Target, methylglyoxal synthase from the Terrabacteria group: MKIALVAHEVKAAELIDFVVAYRELFERHELYATGTTATMLTDVTRLSINRMRPGDQQIGAMVAQNDVDLLIFFRDPLASLGHQADITALLRLCDVQSIPVATNMATAEILVRSLDLGYFDWRYAVQTKDLRTETELRASGME

Starting antibody Fv, numbered sequentially along each chain: VH: QVQLVQSGAEVKKPGASVKVSCKAFGYDFTEHTIHWVRQAPGQGLEWVGWILFFTDKTNYAQKFQGRVTMTRDTSISTAYMELSRLRSDDTAVYYCARNGDGGTGLAIWGQGTMVTVSS VL: DIQMTQSPSSVSASVGDRVTIACRASESIKKYLNWYQQRPGKAPQLLIYAASNLQSGVPSRFSGSGSGTDFTLTINSLQPEDFATYYCQQDYYPPYTFGGGTKLEIK

The predicted pose of the binder on its target:
């Protein structure tokens, strides 16, 4: 699975603590992060992280192409109005592509535990745009 | 080129404090952590702690907890380690070091600062 | 804290010899093990990271292996400049502890 890790500056420590707590899980996935966040995570955890420069444009492009399976974005809820527009655009792209998003630690914990349980396996069908196969199997009620 | 340059040797009495500086060159100082490692004469390497730059988040080895403080001044690309209530067994060379690019071990080391604690 | 035990504490060897140095962790550190070389009066230099990855600029006669708790550094065909002290270090979980060191001396 491809996981994008993004944090506003004031939330960077929280993101680092979260990634450290789940390091063994994150090791099993392709990781992408922006700028200084990528370097700090790599220094602390020694995880292999793809550094995106400029991060916002590259993460947005990956989301628009459905190349991200999970977005973890610990945002500053008090961020300036200009930053709010950029966040809104990114979250809208995730909605278009049915990409799970966590904007806080509680949601991120639920989603990363779901990775270990195989709950992201339906992502293959979404990425091939065969939502009918996965949804129809579940909706049939046959098990 | 990337390098770390440390402050000069210090001689202190027991009970005093020492503050060692580590100035970074050739990279964006805010992008990497700084580790501190010491080595007593004729002894092995001992990890003291590290500091993250955006958050001032630190992690100290338990042995130094309560006596060590790591800080930084990003305007001059300098990290600091202060050790208080010095004892004779704090006599050592103190190194600052940085991880290599892409998450290697400690690839970049300062030249070391000798701190001597004697009565 | 994760304890790191190196053996032997010293080795005498000749130029051209092959030397193996062991490092054992008190609990699993997976692949998060580094090896350093230190010459007298100098700062340590990184040789190997993540158990087996050769640091840029390090000669290919150095190699590392192991995972979990047991690790080895191997130096093939010793050169005069290889006579130094070698340290392992875990960087899995803080404190990032070092082994006691292995001094490699000319015979």
């Amino acid at each position: 699975m491809k996981i994008a890790l993004v944090a506003h500056e004031v939330k960077a420590a929280e993101l680092i603590d979260f990634v450290v707590a789940y390091r063994e899980l994150f090791e099993r996935h392709e990781l992408y992060a922006t700028g200084t966040t990528a370097t700090m995570l790599t220094d602390v955890t020694r995880l292999s992280i793809n550094r995106m420069r400029p991060g916002d444009q590259q993460i947005g492009a990956m989301v628009a192409q459905n190349d991200v399976d999970l977005l973890i974005f610990f945002r500053d809820p008090l961020a300036s109005l200009g930053h709010q527009a950029d966040i809104t655009a990114l979250l809208r792209l995730c909605d278009v592509q049915s990409i799970p998003v966590a904007t806080n630690m509680a949601t991120a914990e639920i989603l990363v535990r779901s990775l270990d349980l195989g709950y992201f396996d339906w992502r293959y069908a979404v990425q091939t745009k065969d939502l009918r196969t996965e949804t129809e199997l579940r909706a049939s009620g046959m098990e | 080129q990337v390098q770390l340059v440390q402050s000069g040797a210090e001689v202190k009495k027991p009970g005093a404090s020492v503050k060692v500086s580590c100035k970074a060159f050739g990279y964006d100082f805010t992008e990497h952590t700084i580790h501190w490692v010491r080595q007593a004469p004729g002894q092995g390497l001992e990890w003291v702690g590290w500091i993250l730059f955006f958050t001032d988040k630190t992690n100290y080895a338990q042995k130094f907890q309560g006596r060590v403080t790591m800080t930084r001044d990003t305007s001059i690309s300098t990290a600091y380690m202060e050790l208080s209530r010095l004892r004779s067994d704090d006599t050592a060379v103190y190194y600052c070091a940085r991880n290599g690019d892409g998450g290697t071990g400690l690839a970049i080391w300062g030249q070391g600062t000798m701190v001597t604690v004697s009565s | 804290d994760i304890q790191m035990t190196q053996s032997p504490s010293s080795v005498s060897a000749s130029v051209g010899d092959r030397v193996t140095i062991a490092c054992r962790a008190s609990e699993s550190i997976k692949k998060y093990l580094n090896w350093y070389q230190q010459r007298p009066g100098k700062a340590p230099q990184l040789l190997i990271y993540a158990a087996s990855n050769l640091q840029s600029g390090v000669p290919s006669r150095f190699s590392g292996s192991g995972s979990g708790t047991d690790f080895t550094l191997t130096i093939n065909s010793l050169q005069p400049e290889d006579f130094a002290t070698y340290y392992c270090q875990q960087d899995y979980y803080p404190p990032y502890t070092f082994g006691g060191g292995t001094k490699l001396e000319i015979k």

Every structure and outcome described here was computed rather than measured.

## Round 1

With VH W50L and VL Y96D applied, predicted binding fell sharply. VH W50 had rested against target V44, and VL Y96 had hydrogen-bonded to that residue's backbone. The variant could not be placed reliably on the target. Removing both rings probably left V44 poorly covered, though neither swap was tested alone. The starting design was kept.

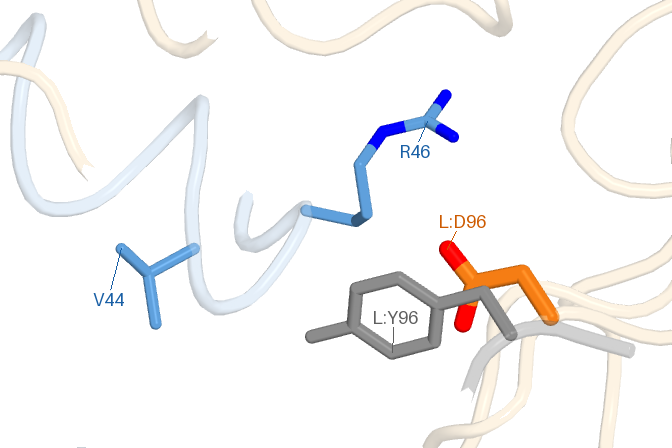
VL Y96D near target V44 and R46, with the old side chain gray, the new one orange and the target's residues blue. The close-ups each come from a single predicted structure, whose polar contacts are dashed; the discussion ignores those that don't recur across predictions.

## Round 2

VH N99F with VL Y92R seemed to help predicted binding, giving the best design so far. VH N99 had lain against target D43, whereas F99 met R46. VL R92 kept the backbone hydrogen bond to target R23 and traded a hydrogen bond to E24 for a salt bridge with E27, at the price of sitting near the equally positive R23. VH G103 and T104 also gained backbone hydrogen bonds to R46. Either swap could explain the gain, and both were carried forward.

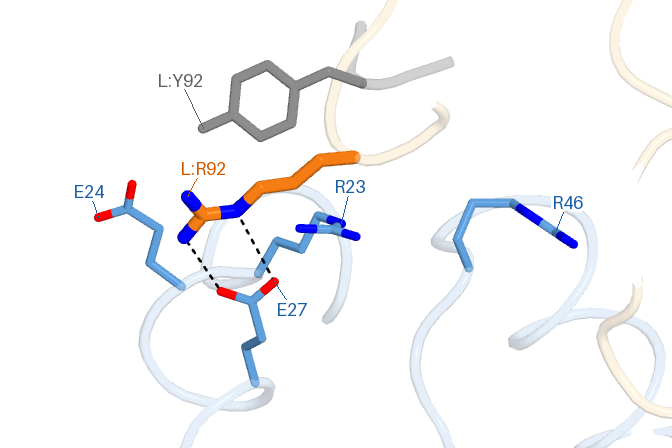
VL Y92R with target R23, E24, E27 and R46.

## Round 3

Computed affinity following VH F99H and VL Y32E turned out lower, so both were dropped. VH H99 still touched target R46, but the backbone bonds from VH G103 and T104 disappeared. VL Y32 had leaned on target E27 and R46; glutamate formed salt bridges with R23 and R46 but brought negative charge beside E27. Either that repulsion or the lost bonds may have outweighed the new bridges.

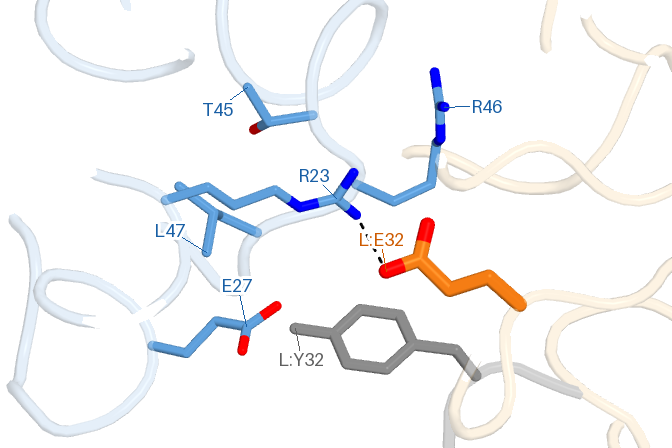
VL Y32E among target residues including R23, E27 and R46.

## Round 4

The VH E31R and VL D91W variant's modelled engagement faded badly, leaving no dependable pose, and it was discarded. VH E31 had only grazed the target, while VL D91 had formed a salt bridge with target R46. Replacing that acid with a bulky ring is a plausible cause, although the new arginine may also have contributed.

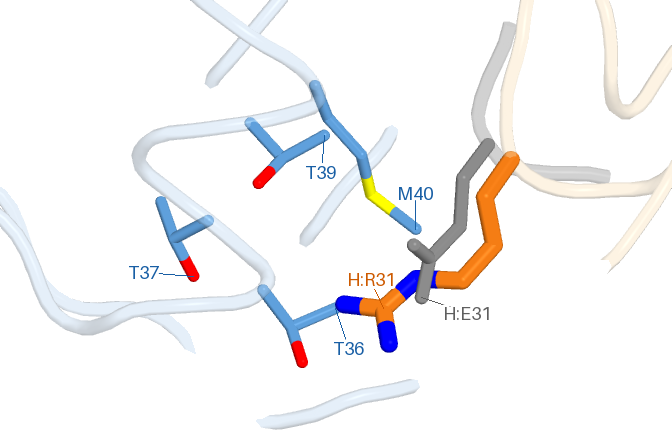
VH E31R laid onto the earlier design's pose, near target T36, T39 and M40.

## Round 5

With VH G103A applied, predicted binding was roughly maintained. Glycine's backbone hydrogen bond to target R46 gave way to faint contact with T42 and R46, suggesting that this bond was dispensable. Glycine stayed.

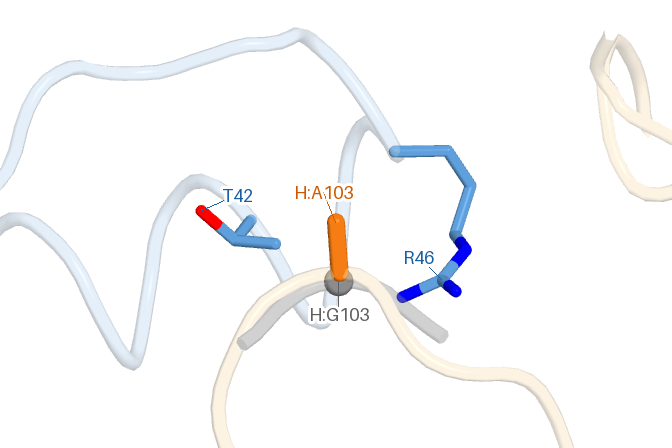
VH G103A beside target T42 and R46.

## Round 6

VH T104I seemed about neutral for computed binding. Both residues hydrogen-bonded to target R46 through the backbone, an interaction that can survive a change of side chain. Threonine was retained.

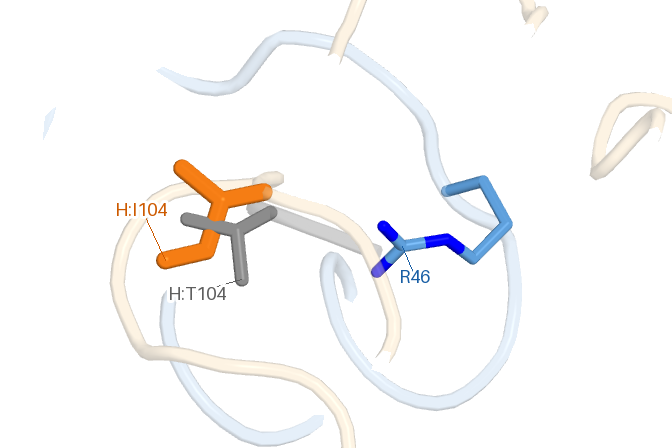
VH T104I beside target R46.

## Round 7

Expected affinity following VL Y93K turned out essentially unchanged. Tyrosine had hydrogen-bonded to target E24, while lysine found no lasting partner. The bond was presumably worth little, perhaps because water could replace it. The swap was not adopted.

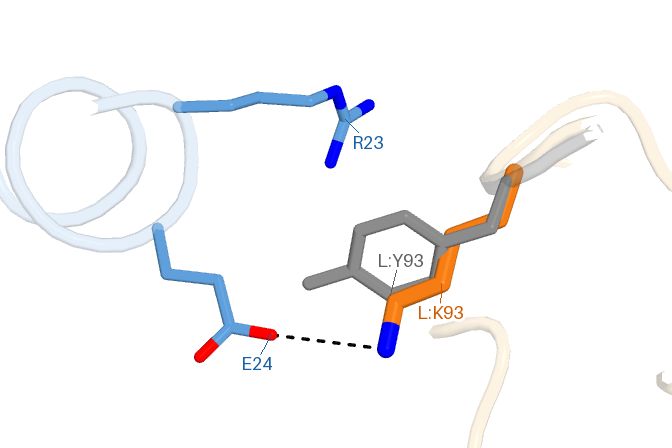
VL Y93K near target R23 and E24.

## Round 8

The VH T33K variant's predicted engagement dropped steeply, and its position on the target became uncertain. Threonine had held target D43 through both backbone and side-chain hydrogen bonds. Lysine might look like a natural partner for aspartate, but it was probably too long for such a close fit. Threonine stayed.

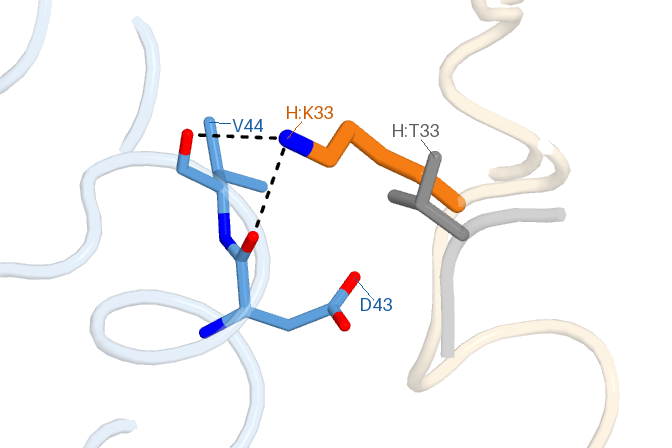
VH T33K with target D43 and V44.

## Round 9

With VH F54L and VL R92Y applied, modelled binding was reduced, and neither was kept. VH F54 had covered target A13 and I16, whereas leucine met M40. Restoring tyrosine at VL 92 removed the salt bridge with target E27, and VH H32 lost its hydrogen bond to target D43. The cost could not be assigned to either swap alone.

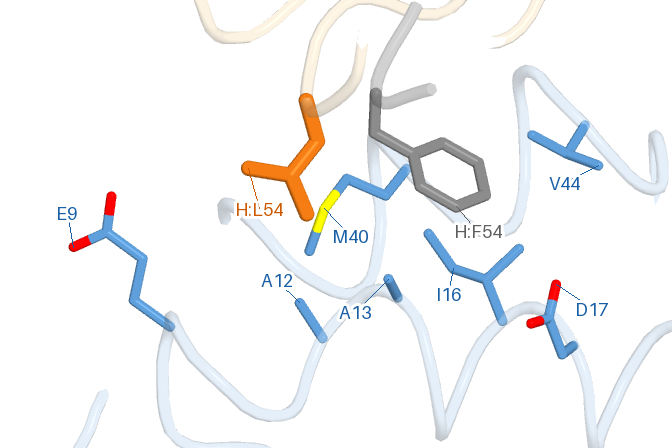
VH F54L among target residues including A13, I16 and M40.

## Round 10

VH E31P seemed to help predicted binding greatly, and the variant became the best design so far. Where glutamate had merely brushed the surface, proline settled against target T36 and T39. VH H32, VH T33 and VL Y96 also gained packing against target T39, D43 and R46 respectively, although VH F53 left target M40. Proline's compact ring probably suited the threonine methyl groups. It may also have steadied the loop, and it removed a negative charge near D43.

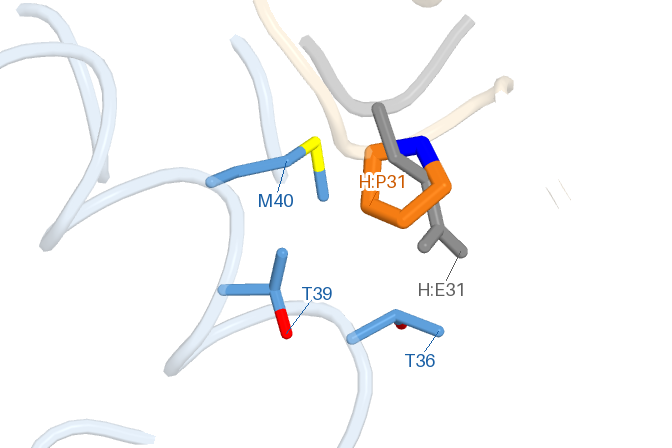
VH E31P with target T36, T39 and M40.

## Round 11

Computed affinity following VH F53P and VL R92Q turned out higher, so both joined the best design so far. Neither residue at VH 53 touched the target consistently, but VH P31 and L52 now reached target M40, perhaps through a change in loop shape. VL Q92 kept the backbone bond to target R23 while shedding both the like-charge pairing with R23 and the salt bridge with E27. Better packing, less repulsion or both could explain the gain.

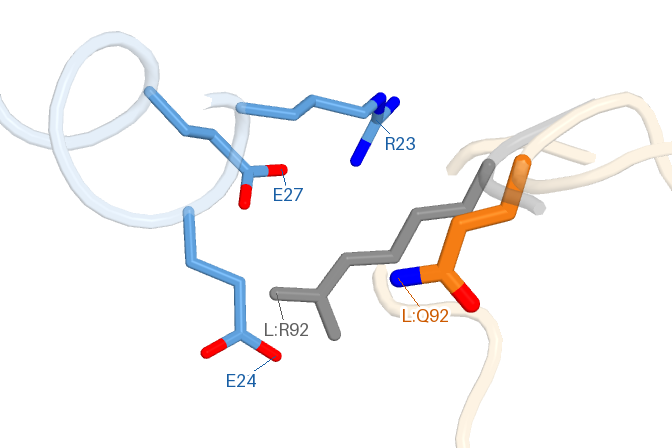
VL R92Q near target R23, E24 and E27.

## Round 12

The VH G103E variant's expected engagement remained about steady. Glycine by now only skimmed target T42 and R46, whereas glutamate made a backbone hydrogen bond to R46 and also bonded to and rested on S48. The cost of stripping water from a charged group may have cancelled these gains. Glycine was kept.

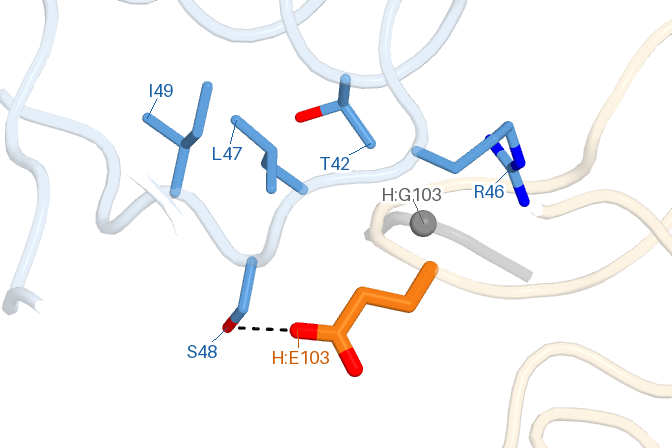
VH G103E among target residues including T42, R46 and S48.

## Round 13

With VH T55V and VH G103A applied, predicted binding was largely maintained. Valine, similar in shape to threonine, preserved the contact with target A13, and alanine remained as marginal as glycine. VH P31 lost its packing against target M40 with little apparent net effect. Neither swap was carried forward.

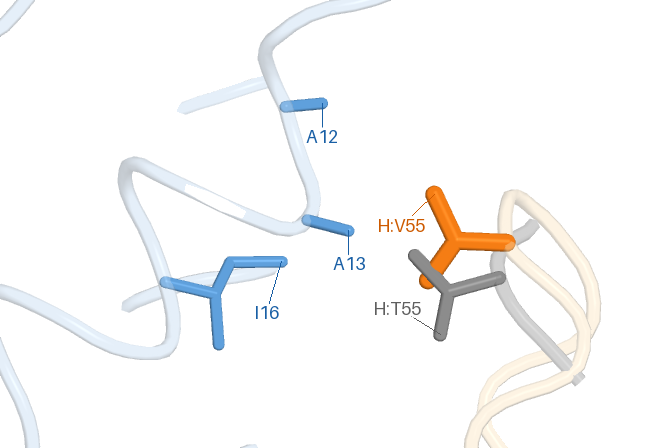
VH T55V with target A12, A13 and I16.

## Round 14

VL Y32F seemed to make little difference to modelled binding. Phenylalanine gave up the hydrogen bond to target E27 but still lay against E27 and R46, suggesting that the ring mattered more than its hydroxyl. Tyrosine stayed.

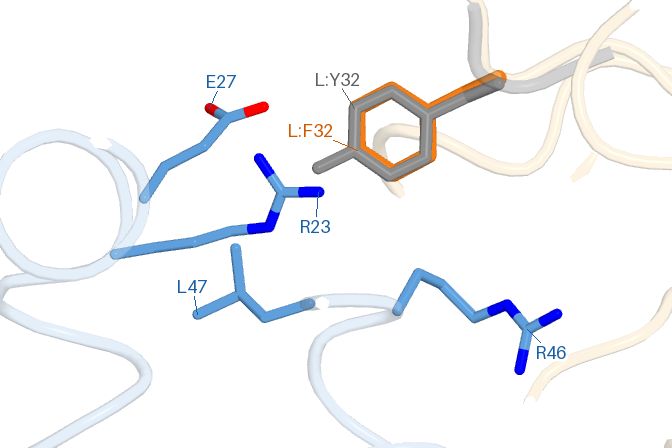
VL Y32F with target R23, E27, R46 and L47.

## Round 15

Predicted affinity following VL D91Q and VL Y96W turned out lower, and both were set aside. Glutamine replaced the salt bridge to target R46 with a hydrogen bond, while tryptophan touched R46 as tyrosine had. VL K30 and Y32 lost packing against target E27, and Y32 against R46 too. The missing charge or the larger ring may have unsettled this cluster.

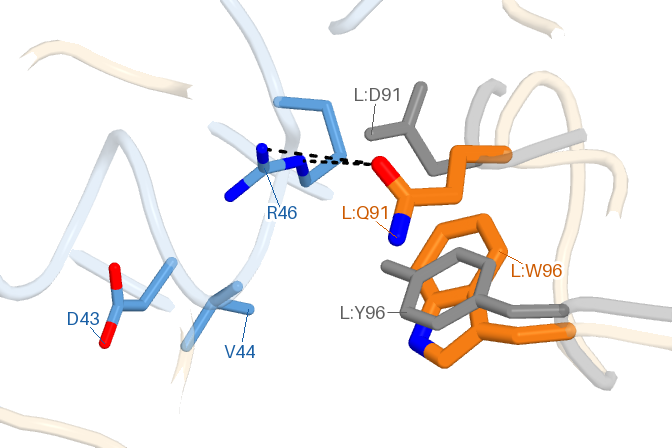
VL Y96W and VL D91Q near target D43, V44 and R46.

## Round 16

The VH P31G and VL Y32W variant's computed engagement faded, so it was not kept. Glycine scarcely reached target T36, T39 and M40, which proline had covered. Tryptophan lost tyrosine's hold on target E27 and only grazed R46. New hydrogen bonds from VL Q92 to target E27 and VL Y93 to target R23 apparently did not compensate. Either swap could have been responsible.

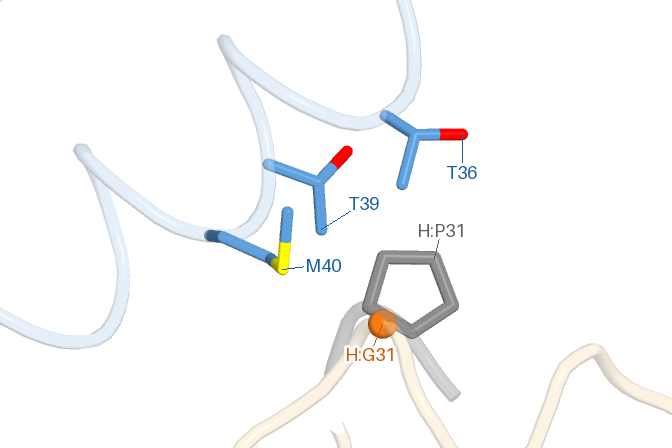
VH P31G with target T36, T39 and M40.

## The final design

The round 11 design ranked best overall, with predicted binding far better than the start. It differed from the start by VH E31P, F53P and N99F, and VL Y92Q.

Final sequence: VH: QVQLVQSGAEVKKPGASVKVSCKAFGYDFTPHTIHWVRQAPGQGLEWVGWILPFTDKTNYAQKFQGRVTMTRDTSISTAYMELSRLRSDDTAVYYCARFGDGGTGLAIWGQGTMVTVSS VL: DIQMTQSPSSVSASVGDRVTIACRASESIKKYLNWYQQRPGKAPQLLIYAASNLQSGVPSRFSGSGSGTDFTLTINSLQPEDFATYYCQQDQYPPYTFGGGTKLEIK

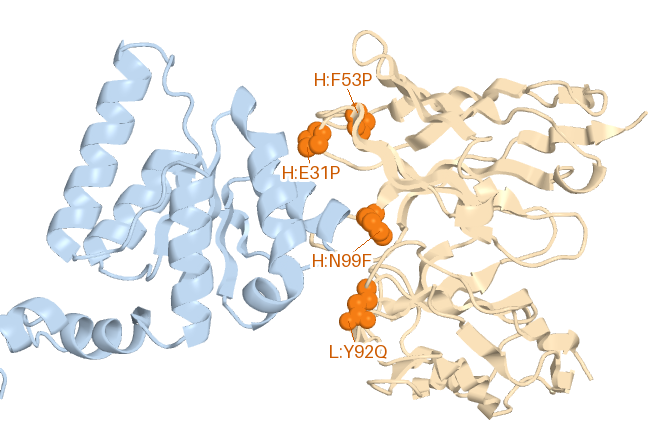
The whole final complex, with the target pale blue, the binder pale orange and the side chains that differ from the start as orange spheres.

In VH, the predictions favored proline at 31 against target T36, T39 and M40, and a small hydrogen-bonding threonine at 33 against target D43. These preferences had the clearest support, since single swaps isolated them. The best model also placed hydrophobic VH W50, L52 and F54 over the patch around target M40 and V44, with VH K57 pairing with target D17.

Around target R46, the predictions favored an acid at VL 91 and phenylalanine or tyrosine rings at VH 99, VL 32 and VL 96, with neutral glutamine at VL 92 beside target R23. That evidence came mostly from paired swaps and was less certain. VH 55, 103 and 104 and VL 93 tolerated what was tried. The predictions argued against lysine at VH 33 and, more tentatively, against stripping the rings near target V44, removing the acid at VL 91, or putting glutamate or tryptophan at VL 32.